A surface that mixes small polar side chains, acidic groups and patches of hydrocarbon poses a chemical problem: a binder must cover the nonpolar parts while replacing the hydrogen bonds that the polar parts made with water. Here that surface belonged to a STAS domain-containing protein from Bacillaceae, and the binder was an antibody Fv. All structures and effects came from computation, not from experiment.

Target sequence: MGKLYDITLQDEKDTVYVKVSGFIKEEDAKVYLSEFQTMVNTINPSSYKLIVDAREQEPVEKKVMGDIIAVLNLYLRAKFKKLVIVNPNSEILKKQVENCVKEVNFKGTFVGSLEEAYNL

Starting antibody: VH: EVQLLESGGGLVQPGGSLRLSCAASGFSASLASSAWVRQAPGKGLEWVSRIIQFVKLTHYADSVKGRFTISRDNSKNTLYLQMNSLRAEDTAVYYCAGNPIYPPDEFIGGRLLYFAHWGQGTLVTVSS VL: DIQMTQSPSSLSASVGDRVTITCRASQSIEDDLAWYQQKPGKAPKLLIYKASILQTGVPSRFSGSGSGTEFSLTISGLQPDDFATYYCQQLFSKHWTFGQGTKVEIK

Folding the sequences together gives this model.
Amino acid sequence: MGKLYDITLQDEKDTVYVKVSGFIKEEDAKVYLSEFQTMVNTINPSSYKLIVDAREQEPVEKKVMGDIIAVLNLYLRAKFKKLVIVNPNSEILKKQVENCVKEVNFKGTFVGSLEEAYNL
Amino acid sequence: EVQLLESGGGLVQPGGSLRLSCAASGFSASLASSAWVRQAPGKGLEWVSRIIQFVKLTHYADSVKGRFTISRDNSKNTLYLQMNSLRAEDTAVYYCAGNPIYPPDEFIGGRLLYFAHWGQGTLVTVSS
Amino acid sequence: DIQMTQSPSSLSASVGDRVTITCRASQSIEDDLAWYQQKPGKAPKLLIYKASILQTGVPSRFSGSGSGTEFSLTISGLQPDDFATYYCQQLFSKHWTFGQGTKVEIK
């Protein structure tokens, strides 16, 4: 199976770029949470925009929804300069994320394209 | 507990090269070393270089950019500094520094930036 | 680069004294500041991070304060073991810089 997520520091754009692809399982979400937290600890996040590109991400099982909530809370607590999510192409995942956003009272910006994300 | 041990220092002529190594050992040795800091005799601390391992990005002080290269071999838990075109002003004790993976404390962004662990230093002398 | 200026460059004090070392940044670094202690012939030791948080194992007589451009390290009840040089370091920018150091000598 292809790579499920990739975290890239685009230093010249002061941007942390995360791409999520495919079907994220509970185990994958927990590893991602740990790796993202470690990465944030190696930079000053207030100097970076976070872009989470979810366009190629597929729907998750119900048991993974708690992990999505944990990830959204981590994004907020890290205090990035800007927090932008590129909407999933999957309508099912988009609804799953909307439910998690409401539960968390998530304050990130959602956009329809990567170009929009970089322009914010 | 993490231990950092530098090696590779010595006497070298101007224009010469040296490679410094920093071996990390102990329970939480992964990511234990991420930066080089030097101290010229009788002078203060000067940051030299760092590597951000997860994204394989390197940063250098202007005084060494283009001459020094930082790298890391994670399978050996070893940090390297390749020093080329050495000058007399590069004479210093070279420390490696970093932070182990940090399990116990409250989340604080940038926590691994603070140098909680230092090696004992290796002396580089650049002289004719 | 962000310049870090410490004062004083050196000081002499007696055991039991309260001493304060200051560090000024050339621009705001928020609270992204660390303090290190270095004894002769030894590697630096982290005392305080995030301007005011005491590293584990560091005696409570050390404290840090400040934000923005002005920071201080205070030693309350100076001990013989505190004879050392102290450095501040900013971690706000990509090019980290240290202050020039403050030497604390025991009278």

Residues are numbered sequentially along each chain. Each mutant was built on, and compared with, the reference, meaning the best design up to that point.

## Mutant 1: heavy-chain 57

Valine was introduced in place of heavy-chain Leu57, a CDR-H2 residue that lay against target Leu9 and Asp11. The predicted effect was positive, and this mutant became the reference. Valine touched only Leu9, so the shorter side chain may have preserved the hydrophobic contact while crowding the aspartate less.

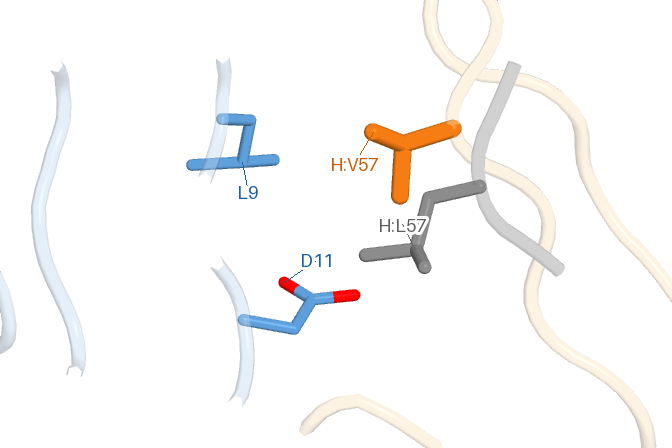
Valine (orange) in place of heavy-chain Leu57 (gray), with target Leu9 and Asp11 (blue). These views use one predicted model apiece and draw its polar contacts as dashes; only those that persist from model to model count as bonds in the text.

## Mutant 2: heavy-chain 111

Tyrosine was put in place of heavy-chain Arg111, which grazed target Asn41 from CDR-H3. The mutation was predicted to impair binding and was dropped. Tyr111 and light-chain Phe92 formed backbone hydrogen bonds to target Asn41 and Asn44, respectively, while heavy-chain Val55 lost target Met39. These shifts did not clearly explain the decline.

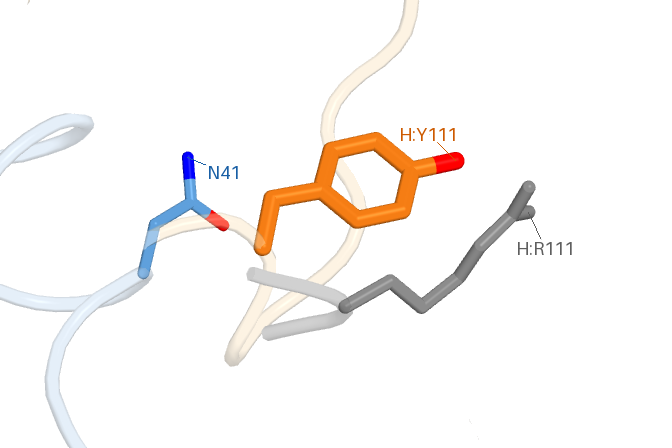
Tyrosine in place of heavy-chain Arg111, with target Asn41.

## Mutant 3: heavy-chain 109 and 111

This mutant had proline in place of heavy-chain Gly109 and tyrosine in place of Arg111. Both original residues only brushed target Asn41. Predicted affinity was higher, and both mutations entered the reference.

Pro109 nestled against target Val40, Pro45 and Ala78. Heavy-chain Tyr111 and Gly110 formed main-chain hydrogen bonds with target Asn41 and Val40, respectively, although heavy-chain Arg50 lost its bond to target Thr42. Since tyrosine alone had been unfavorable, proline was probably responsible, covering a nonpolar patch and perhaps stiffening the loop.

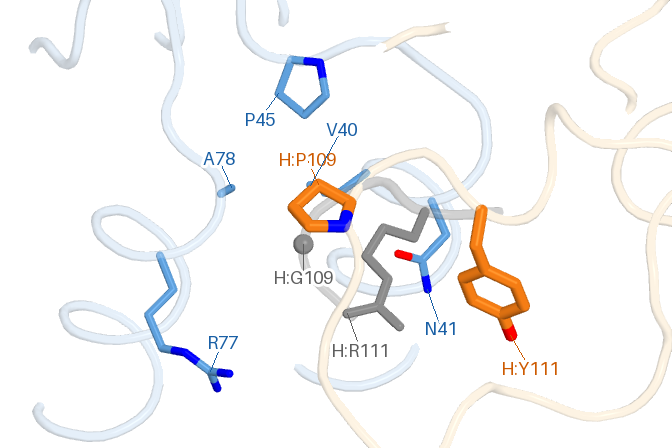
Proline and tyrosine in place of heavy-chain Gly109 and Arg111, with target Val40, Asn41, Pro45, Arg77 and Ala78.

## Mutant 4: heavy-chain 54 and 112

Lysine went in place of heavy-chain Phe54, then touching target Glu35 and Met39, and phenylalanine in place of Leu112, which contacted target Asn41 and Thr42. The pair was predicted to stabilize the complex and was carried forward.

Lys54 rested on target Thr38. Phe112 kept leucine's contacts, including a main-chain bond to Asn41, and light-chain Phe92 gained target Ser46. The ring may have covered the helix better, but neither mutation was tested alone.

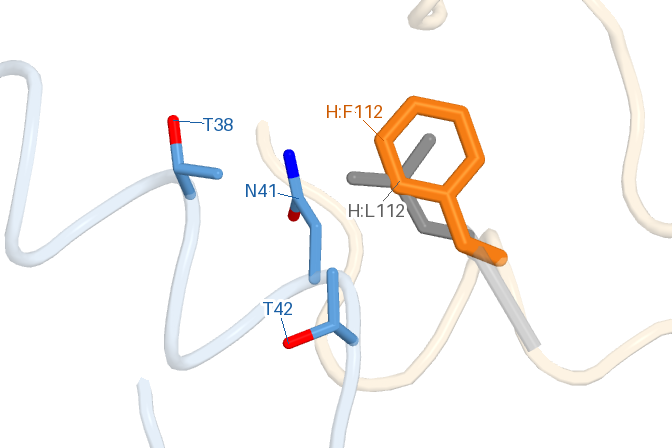
Phenylalanine in place of heavy-chain Leu112, with target Thr38, Asn41 and Thr42.

## Mutant 5: heavy-chain 59 and 110

Serine was placed at heavy-chain His59, which hydrogen-bonded to target Asp11, and glutamine at Gly110, whose backbone bonded to those of target Val40 and Ile43. The predicted effect was strongly negative, and the reference stood. No reliable binding arrangement emerged. Serine may have been too short to reach the aspartate, or glutamine too bulky for the close backbone approach.

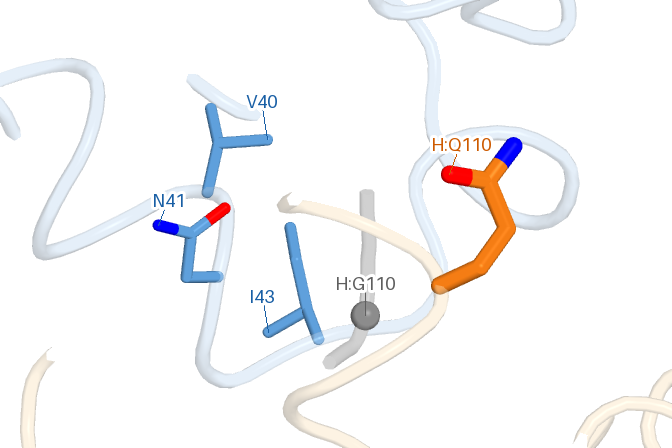
Glutamine in place of heavy-chain Gly110, with target Val40, Asn41 and Ile43.

## Mutant 6: heavy-chain 54 and 112

The mutations were phenylalanine in place of heavy-chain Lys54, which touched target Thr38, and glycine in place of Phe112, which covered target Asn41 and Thr42. Predicted affinity was lower, and neither was kept.

Phe54 found no consistent partner, and light-chain contacts with target Ser46 and Tyr48 disappeared. Gly112 still bonded to Asn41 but had no side chain to bury against the helix, a plausible, though not isolated, cause.

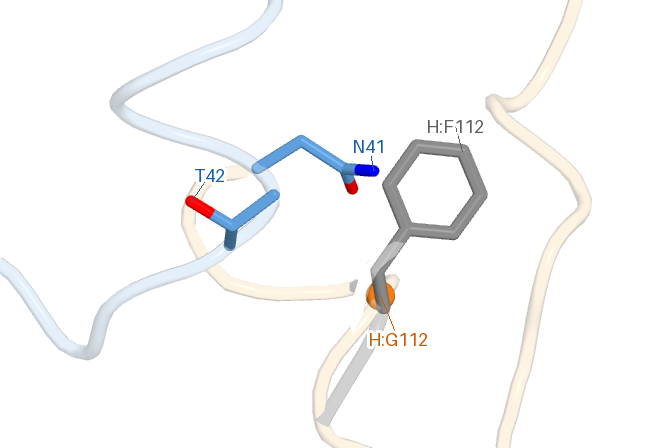
Glycine in place of heavy-chain Phe112, with target Asn41 and Thr42.

## Mutant 7: heavy-chain 32 and 33

CDR-H1 received glutamate in place of heavy-chain Ala32, which skimmed target Thr42, and valine in place of Ser33, which had no steady contact. Together they were predicted to improve binding, giving a new reference.

Val33 settled against Thr42, whereas Glu32 only grazed target Thr38 and Thr42. Some contacts elsewhere lapsed, including that of heavy-chain Pro109 with target Val40. Valine suits threonine's methyl group and seemed the likelier contributor, although the mutations were not separated.

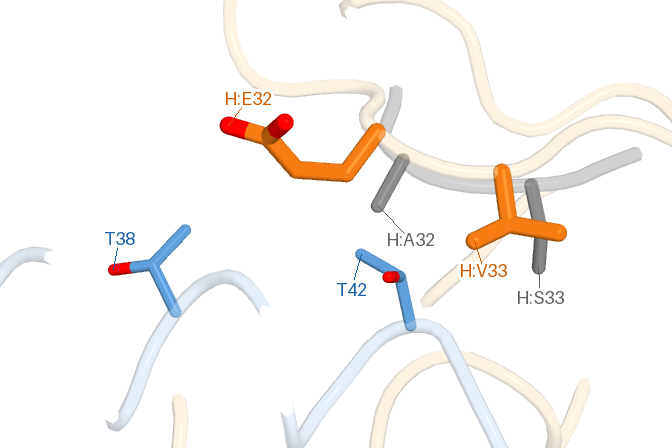
Glutamate and valine in place of heavy-chain Ala32 and Ser33, with target Thr38 and Thr42.

## Mutant 8: heavy-chain 105

Methionine was tested in place of heavy-chain Asp105, a CDR-H3 residue without a regular target partner. The predicted effect was neutral, and aspartate stayed. Methionine also made no lasting contact, probably explaining why the charge mattered little.

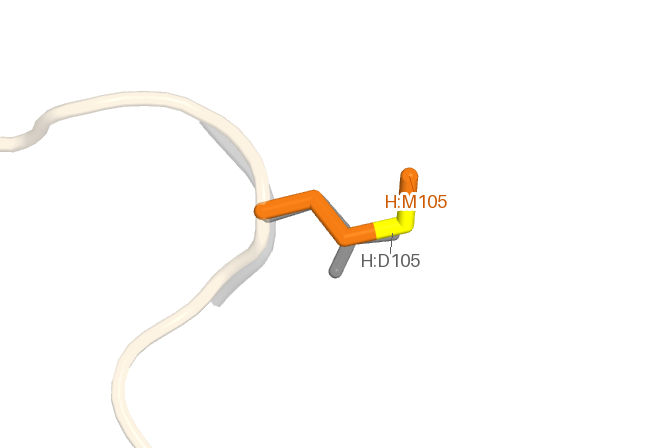
Methionine in place of heavy-chain Asp105, with no target residue near enough to draw.

## Mutant 9: heavy-chain 105 and light-chain 92

Methionine in place of heavy-chain Asp105 was combined with tyrosine in place of light-chain Phe92, whose CDR-L3 backbone bonded to target Asn44 and Ser47. Predicted affinity was essentially unchanged, so the reference remained. Met105 stayed clear of the target, while Tyr92 kept both bonds and touched target Ser46, apparently to little benefit.

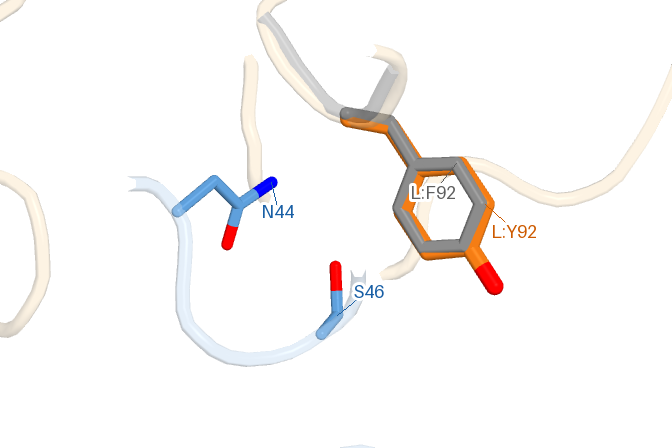
Tyrosine in place of light-chain Phe92, with target Asn44 and Ser46.

## Mutant 10: light-chain 92

Tyrosine in place of light-chain Phe92, the partner of target Asn44 and Ser47, was next examined alone. It was predicted to leave binding much the same and was not adopted. Only the Asn44 bond persisted, suggesting that the Ser47 bond contributed little.

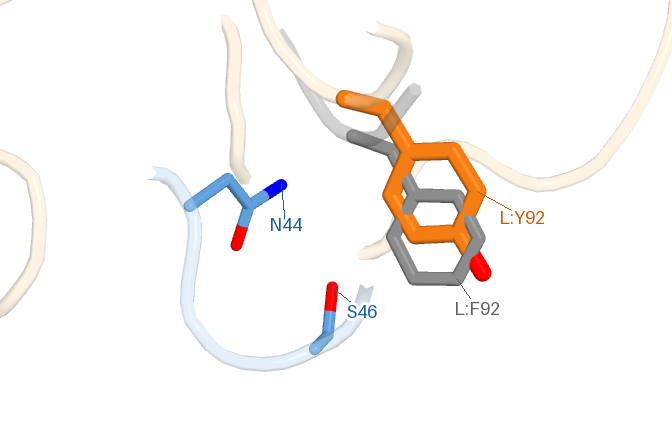
Tyrosine in place of light-chain Phe92, shown beside target Asn44 and Ser46.

## Mutant 11: light-chain 92

Asparagine was then tried in place of the same light-chain Phe92. The predicted effect was again neutral, and phenylalanine was retained. Asn92 preserved the bonds to target Asn44 and Ser47, implying that this position worked mainly through its backbone.

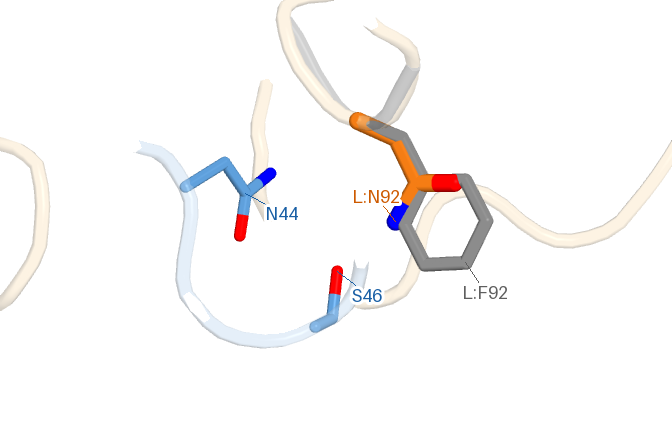
Asparagine in place of light-chain Phe92, with target Asn44 and Ser46.

## Mutant 12: heavy-chain 112 and 113

This mutant carried glutamine in place of heavy-chain Phe112, which lay on target Asn41 and Thr42, and tyrosine in place of Leu113, which touched target Thr42, Ile43 and Asn44. The pair was predicted to destabilize the complex severely and was discarded.

Gln112 retained Asn41 but lost Thr42, as glycine had. Tyr113 kept leucine's partners. Reduced nonpolar cover of Thr42, or a poorer fit of the larger tyrosine, could have been responsible.

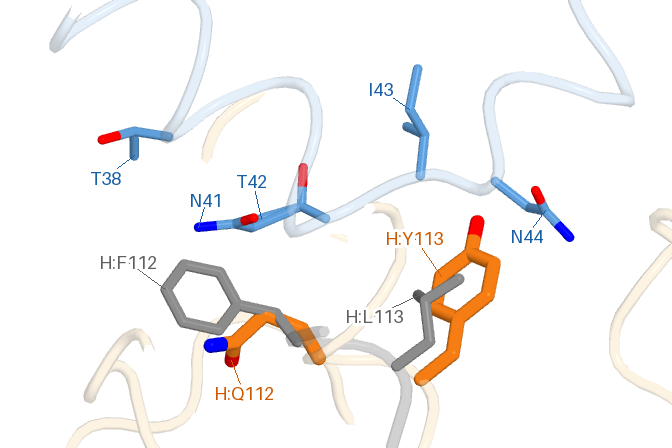
Glutamine and tyrosine in place of heavy-chain Phe112 and Leu113, with target Thr38, Asn41, Thr42, Ile43 and Asn44.

## Mutant 13: heavy-chain 107 and light-chain 94

Tryptophan was introduced in place of heavy-chain Phe107, which sat among target Gln37, Val40, Leu74, Arg77 and Ala78. Proline went in place of light-chain Lys94, which formed salt bridges with target Asp11 and Asp14 and touched Tyr48. Predicted affinity hardly moved, and the reference was kept.

Trp107 occupied the same site, adding hydrogen bonds to target Asn41 and the Gln37 backbone. Pro94 merely brushed target Ser47. The indole's gains may have offset the lost salt bridges, or both may have mattered little.

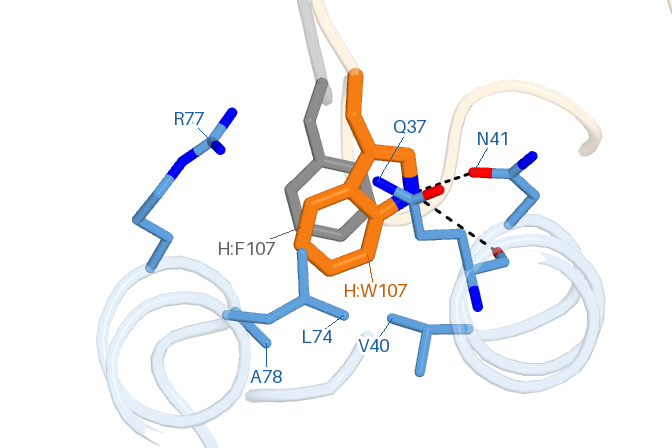
Tryptophan in place of heavy-chain Phe107, with target Gln37, Val40, Asn41, Leu74, Arg77 and Ala78.

## Mutant 14: heavy-chain 110 and light-chain 92

Leucine was put in place of heavy-chain Gly110, bonded to the target Val40 and Ile43 backbones, and tryptophan in place of light-chain Phe92, bonded to target Asn44 and Ser47. The combination was predicted to impair binding greatly and was not retained.

Leu110 touched Val40 and Ala78 but lost glycine's hydrogen bonds, and Trp92 lost Asn44. Heavy-chain Val33, Phe107 and Pro109 also shed contacts. Together with mutant 5, this suggested that a side chain at 110 displaced the loop, although both mutants carried a second mutation.

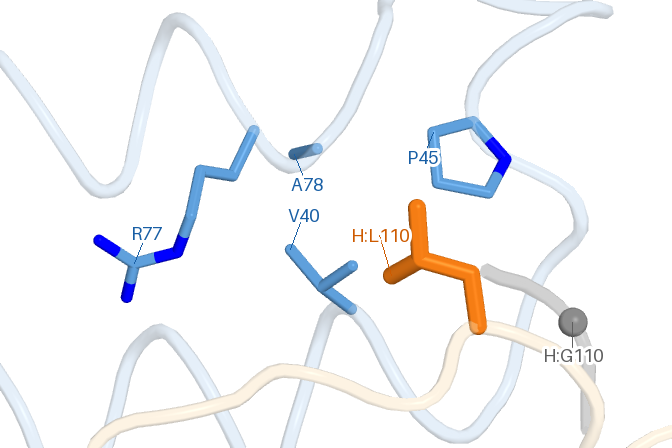
Leucine in place of heavy-chain Gly110, with the earlier binder superposed on the new pose and target Val40, Pro45, Arg77 and Ala78 drawn.

## The resulting design

Mutant 7 was the best design, with a confidently modelled interface and much higher predicted affinity than the starting antibody. It carried heavy-chain Glu32, Val33, Lys54, Val57, Pro109, Tyr111 and Phe112.

Final sequence: VH: EVQLLESGGGLVQPGGSLRLSCAASGFSASLEVSAWVRQAPGKGLEWVSRIIQKVKVTHYADSVKGRFTISRDNSKNTLYLQMNSLRAEDTAVYYCAGNPIYPPDEFIPGYFLYFAHWGQGTLVTVSS VL: DIQMTQSPSSLSASVGDRVTITCRASQSIEDDLAWYQQKPGKAPKLLIYKASILQTGVPSRFSGSGSGTEFSLTISGLQPDDFATYYCQQLFSKHWTFGQGTKVEIK

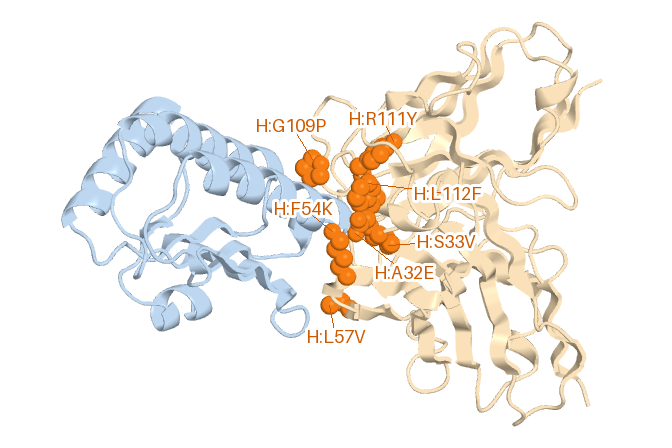
The final complex, with the target pale blue, the binder pale orange and side chains differing from the start as orange spheres.

The predictions favored a CDR-H3 whose backbone, at heavy-chain 110 to 112, hydrogen-bonded to target Val40, Asn41 and Ile43, with proline at 109 and glycine at 110. Nonpolar side chains surrounded this core: an aromatic ring at heavy-chain 107 between the target helices, and Val33, Ile52, Phe112 and Leu113 around target Thr42. At the edges, heavy-chain Val55 and Val57 covered target Leu9, heavy-chain His59 and light-chain Lys94 met target Asp11, and light-chain Asp32 and the CDR-L3 backbone engaged target Asn44.

Heavy-chain 105 and light-chain 92 tolerated some substitutions without predicted gain. The predictions argued against heavy-chain Tyr111 without Pro109 and, on the evidence of double mutants only, against a side chain at 110, glycine or glutamine at 112, tyrosine at 113 and serine at 59.